Interviewer: The target is a PilT protein domain protein from Halobacteriales.

Target sequence: MSRALLDATALIAAADRDDADHQRGLEILRGIDYGELPDGVITNEALLETLNFVEERKGHDRAVDLLDRFVQGAHFELQYNPKKNFGLGRSLFRGYPGLNFGDSMQTAFMESENIEYIYSFDDDFDSIDGVTRLNSAVNPY

Starting minibinder: MTEEEYKRRIDALLERLEEARARHPGEDAMENPELYRVQKELYAAMAEYEAKFGEFSLREHIRKR

Designer: All structures and binding effects here are computed predictions, not experimental measurements.

Interviewer: What's the predicted effect of the binder swaps p.Gln39Arg + p.Arg59Val on binding?

Designer: Negative, strongly. Gln39, in helix 2, only grazes the target, but Arg59, in helix 3, forms a salt bridge with target Asp39 and a hydrogen bond to the target's Ala74 backbone. Valine's side chain can do neither, though either swap could be responsible.

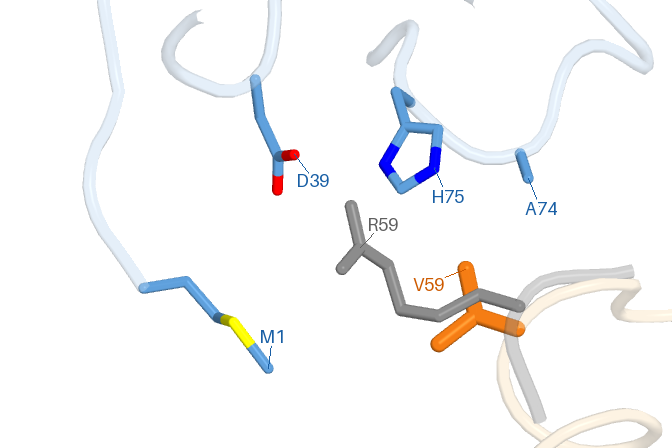
p.Arg59Val overlaid on the earlier pose, with the old side chain gray, the new one orange and target residues, including Asp39 and Ala74, blue. The close-ups each come from a single predicted structure, whose polar contacts are dashed; the discussion ignores those that don't recur across predictions.

Interviewer: With p.Arg21Pro + p.Gly26Gln, would binding suffer?

Designer: Yes, predicted binding suffers badly. Arg21, in helix 1, rests against target Tyr34, while loop residue Gly26 brushes target Arg30. Proline probably sacrifices that packing and distorts the helix.

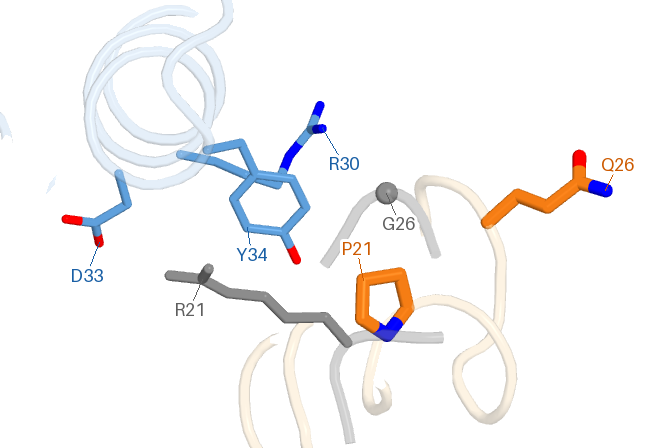
p.Arg21Pro + p.Gly26Gln overlaid on the earlier pose, near target Arg30 and Tyr34.

Interviewer: How would binding shift with p.Gly26Asp + p.Met30Phe?

Designer: Probably very little, so neither is kept. Loop residue Met30 nestles against target Ala14, Ala15, Leu26 and Leu66. Phenylalanine trades Leu26 for Leu29, apparently suiting the same hydrophobic patch. Asp26 adds a backbone hydrogen bond with target Arg30, without net benefit for the pair.

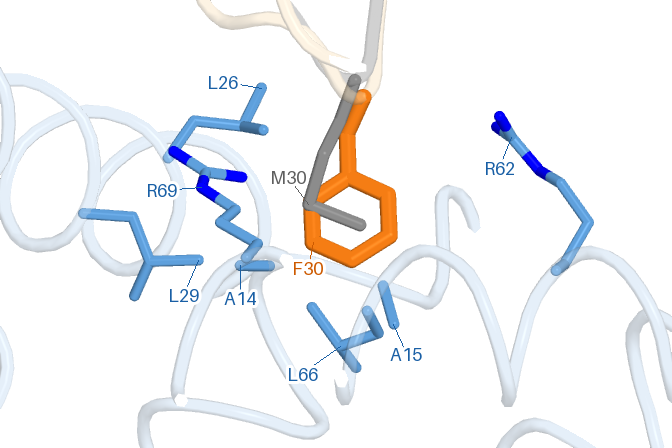
p.Met30Phe among target Ala14, Ala15, Leu26, Leu29 and Leu66.

Interviewer: Is p.Glu31Asp + p.Gln39Tyr bad news for binding?

Designer: Yes, predicted binding weakens. Loop residue Glu31 makes a salt bridge with target Arg17 and a hydrogen bond with target His22. Aspartate shortens its reach, and tyrosine adds bulk at binder position 39, but this candidate's placement is too uncertain to show which matters.

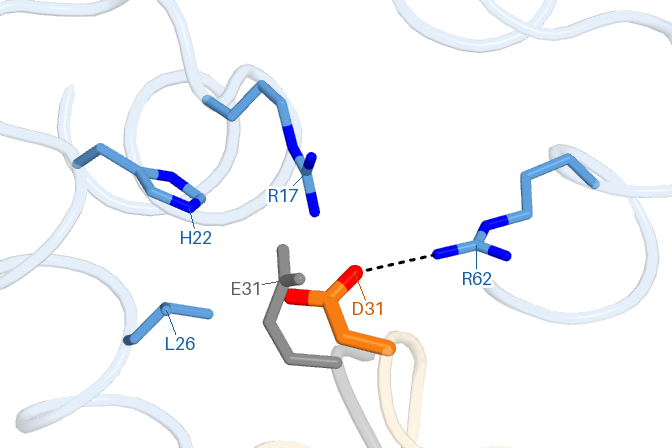
p.Glu31Asp beside target Arg17, His22 and Leu26.

Interviewer: What's the predicted effect of p.Gly26Trp + p.Met30Val?

Designer: Sharply negative, with no dependable bound structure. Valine may be too short to fill methionine's hydrophobic patch, or tryptophan may strain a loop where glycine allows unusual backbone angles.

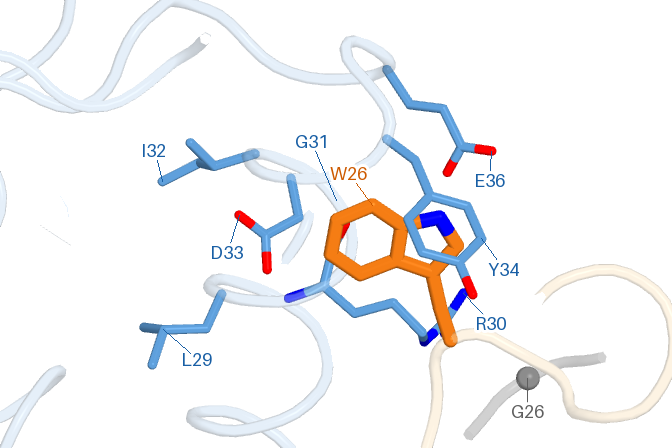
p.Gly26Trp overlaid on the earlier pose, near target Arg30, Asp33 and Tyr34.

Interviewer: Would binding suffer with p.Gly26Glu + p.Glu27Trp?

Designer: Yes, severely, in the prediction. Both original loop residues only skim target Arg30, with Glu27 also near target Tyr34, so lost contacts explain little. Larger side chains might disturb the loop's shape.

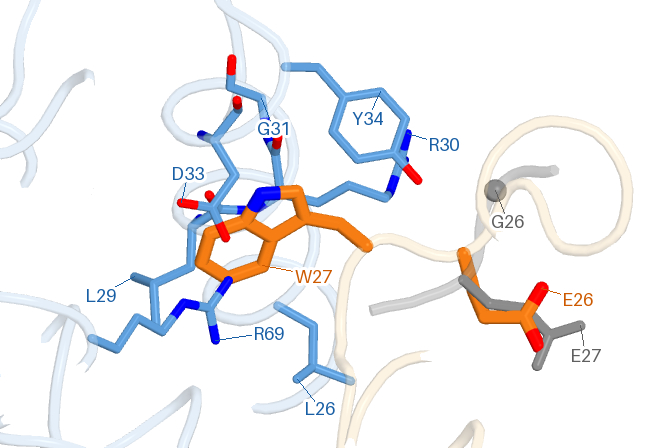
p.Gly26Glu + p.Glu27Trp overlaid on the earlier pose, near target Arg30 and Tyr34.

Interviewer: How would binding shift if the binder took on p.Asp28Gln + p.Leu58Lys?

Designer: It would likely weaken greatly. Loop residue Asp28 lies against target Leu26 and Arg30 and pairs with target Arg69, while Leu58, in helix 3, touches target Ala74. Removing the salt bridge or putting charge at that nonpolar contact could each hurt.

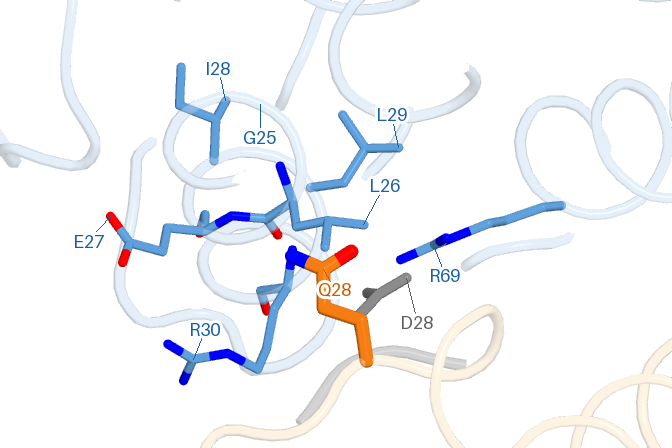
p.Asp28Gln overlaid on the earlier pose, near target Leu26, Arg30 and Arg69.

Interviewer: Is p.Gly26Gln + p.Asp28Pro bad news?

Designer: Yes, very bad for predicted binding. Proline cannot replace aspartate's charge pairing with target Arg69, and both swaps restrict the loop's backbone, possibly disfavoring its bound shape.

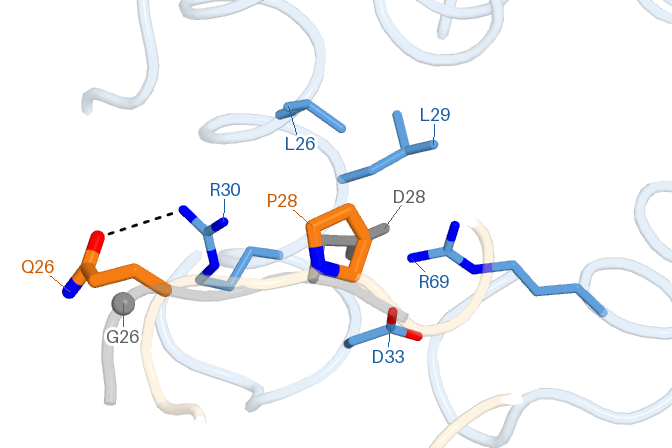
p.Gly26Gln + p.Asp28Pro near target Arg30, Asp33 and Arg69.

Interviewer: What's the predicted effect of p.Arg21Pro alone?

Designer: Strongly negative, so this swap needs no help from p.Gly26Gln to do damage. Proline lacks the backbone hydrogen that helices rely on, but helix disruption cannot be separated here from lost packing against target Tyr34.

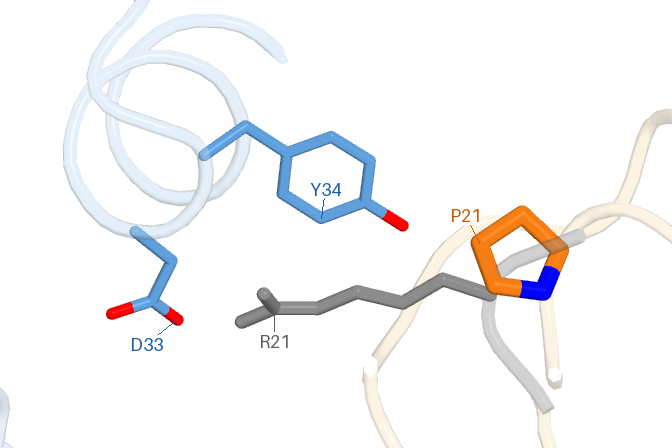
p.Arg21Pro overlaid on the earlier pose, near target Asp33 and Tyr34.

Interviewer: If p.Tyr43Lys + p.Glu50Thr were made, would binding suffer?

Designer: Yes, modelled binding drops steeply. Both sit in helix 2, where Tyr43 lies across target Asp68, Arg69, Gln72 and Gly73, and Glu50 hardly reaches target Gln72. Losing the broad aromatic ring seems the likelier cause.

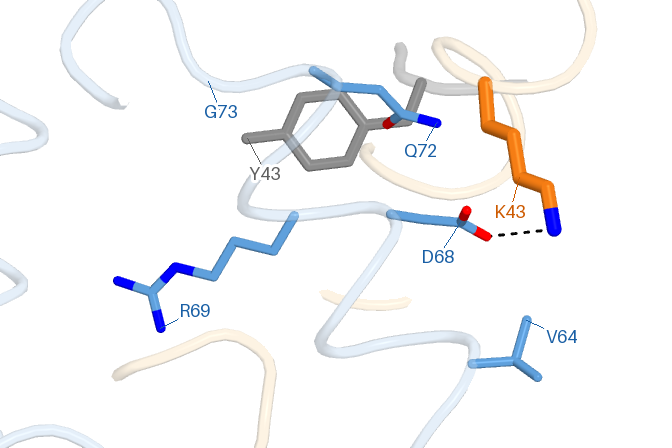
p.Tyr43Lys beside target Asp68, Arg69, Gln72 and Gly73.

Interviewer: How would binding shift with p.Asp28Val + p.Tyr43Arg?

Designer: It would likely weaken drastically. Both original residues contact target Arg69. This candidate removes that arginine's acidic partner and introduces a positive charge nearby, which may repel it.

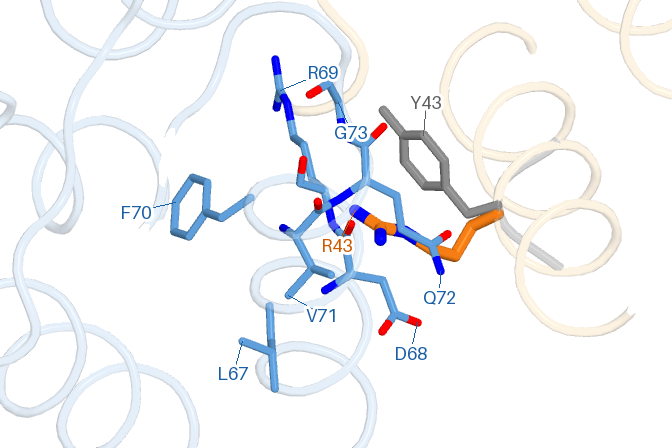
p.Tyr43Arg overlaid on the earlier pose, near target Asp68, Arg69 and Gln72.

Interviewer: Is p.Tyr36Asn + p.Arg59Tyr bad news for binding?

Designer: Yes, the predicted loss is large. Tyr36, in helix 2, leans on target Asp65 and hydrogen-bonds to it, and asparagine may fall short. Tyrosine at 59 cannot keep the salt bridge to target Asp39. The starting sequence remains the best design so far.

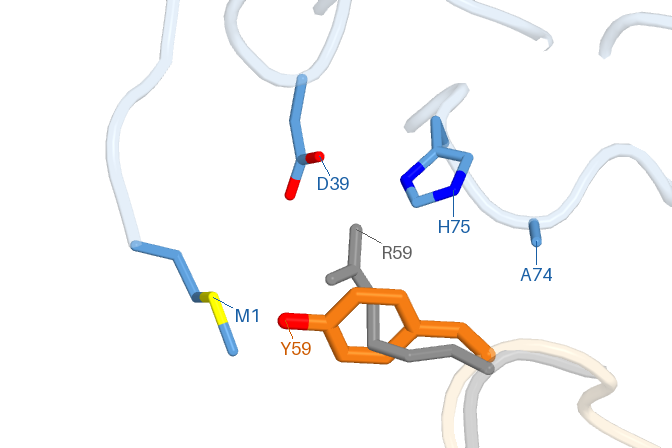
p.Arg59Tyr overlaid on the earlier pose, near target Asp39 and Ala74.

Interviewer: What's the predicted effect of p.Glu31Gln?

Designer: Positive, making this the best design so far. Glutamine stays against target Leu26 but gives up the bonds to target Arg17 and His22, while binder Asp28 gains a hydrogen bond to the target's Arg30 backbone. That trade doesn't clearly explain the improvement.

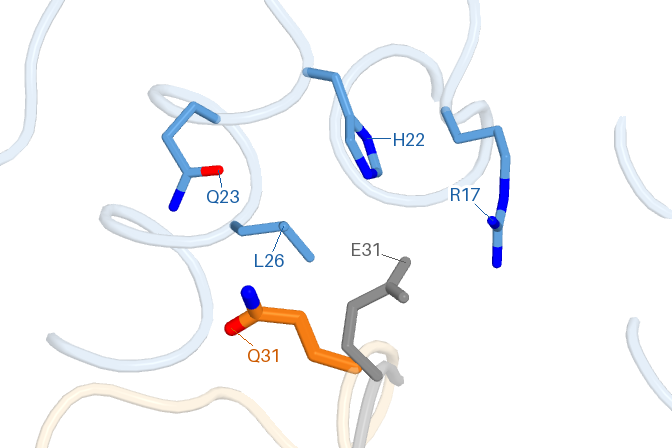
p.Glu31Gln near target Arg17, His22 and Leu26.

Interviewer: From there, would binding suffer with p.Gln31Glu + p.Tyr36Arg?

Designer: No, predicted binding improves, and both are kept. Glu31 recovers its bonds to target Arg17 and His22. Where Tyr36 hydrogen-bonds to target Arg62 and Asp65, Arg36 simply lies against Arg62, despite their like charges. Binder Met30 and Gln39 gain hydrogen bonds to target Arg62 and Asp33 respectively, while binder Gly26 loses one to target Arg30. Only Arg36 now differs from the start, so it accounts for the net gain, perhaps by letting other residues settle better.

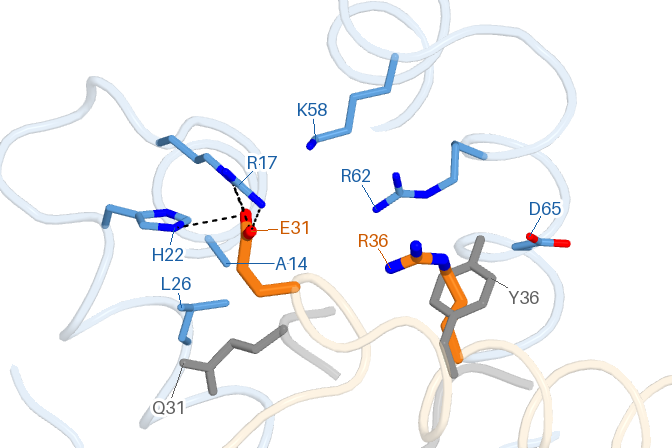
p.Gln31Glu + p.Tyr36Arg near target Arg17, His22, Arg62 and Asp65.

Interviewer: How would binding shift on adding p.Met46Ile + p.Glu50Lys?

Designer: It would probably strengthen, and both helix 2 swaps carry forward. Isoleucine preserves methionine's packing against target Gln72, and lysine's long side chain turns a glancing contact with Gln72 into a hydrogen bond. That bond may help, but neither swap is tested alone.

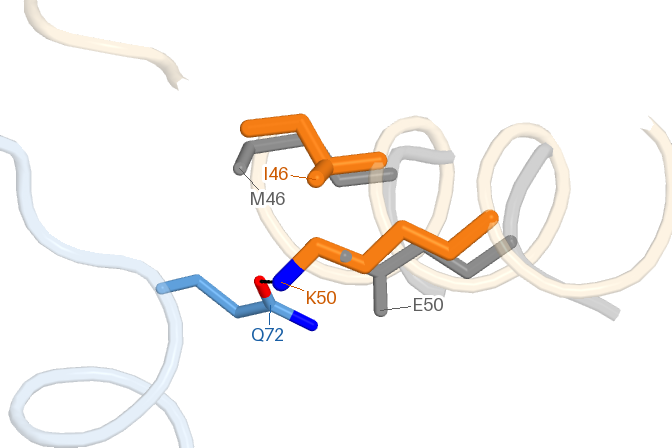
p.Met46Ile + p.Glu50Lys beside target Gln72.

Interviewer: Is p.Glu31Asp bad news on this design?

Designer: No, predicted binding is about level, so Glu31 stays. The shorter aspartate still bonds to target Arg17 and His22 but loses target Leu26. Binder Arg36 gains a salt bridge with target Asp65, while binder Asp28 loses its hydrogen bond to target Arg30. This tolerance hints that p.Gln39Tyr causes the earlier pair's loss, although the background differs.

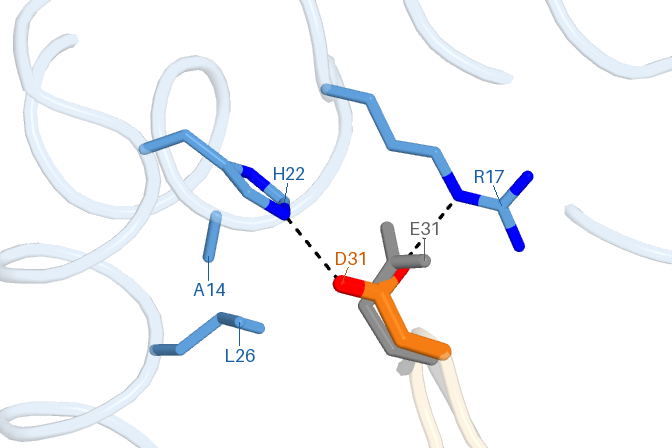
p.Glu31Asp near target Ala14, Arg17, His22 and Leu26.

Interviewer: What's the predicted effect of p.Arg59Phe?

Designer: Heavily negative, leaving no reliable placement. Phenylalanine offers neither the charge for target Asp39 nor a donor for the target's Ala74 backbone. Together with the valine and tyrosine candidates, this suggests that those polar contacts anchor helix 3.

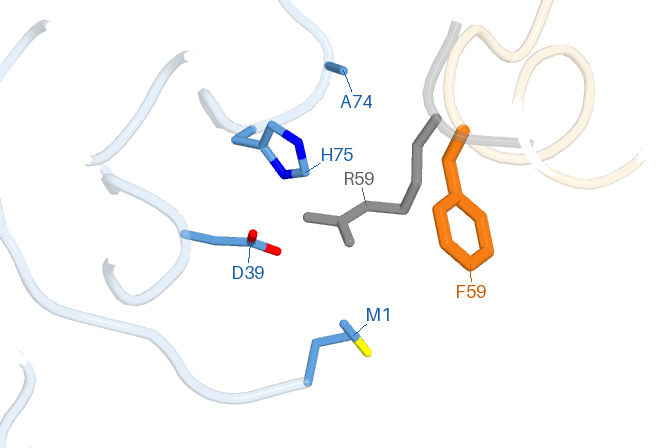
p.Arg59Phe overlaid on the earlier pose, near target Asp39 and Ala74.

Interviewer: Which candidate is best overall?

Designer: The one carrying p.Tyr36Arg + p.Met46Ile + p.Glu50Lys, which is confidently placed and predicted to bind far better than the start.

Final sequence: MTEEEYKRRIDALLERLEEARARHPGEDAMENPELRRVQKELYAAIAEYKAKFGEFSLREHIRKR

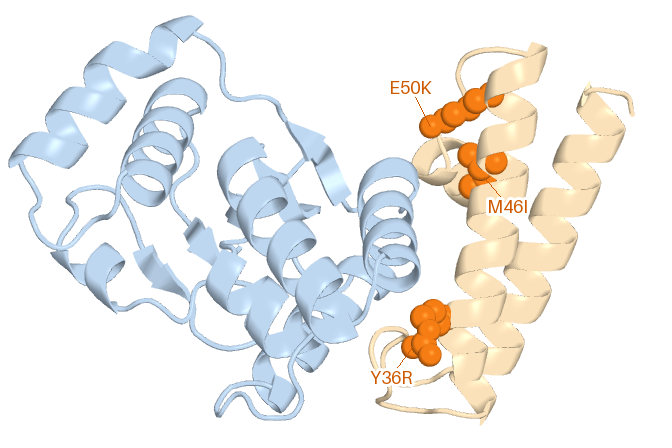
The final complex, with the target pale blue, the binder pale orange and side chains that differ from the start as orange spheres.

Interviewer: What does this target want from a binder?

Designer: The predictions favor a loop with a large hydrophobic side chain at 30 for target Ala15 and Leu66, and aspartate at 28 for target Arg69. Position 31 accepts glutamate, aspartate or glutamine.

On helix 2, they favor Arg36 beside target Arg62, Gln39 bonding to target Asp33, Lys40 pairing with target Asp65, and Tyr43, Ile46 and Lys50 around target Gln72. Helix 3 supplies Leu58 against target Ala74 and a positive Arg59 for target Asp39. Several of these preferences rest only on paired swaps or modelled contacts.

The clearest things to avoid are proline at 21 and replacing Arg59 with a hydrophobic residue. Less directly, the predictions also discourage removing the charge at 28, shrinking residue 30, crowding the loop with tryptophan, or trading the ring at 43 for a positive side chain.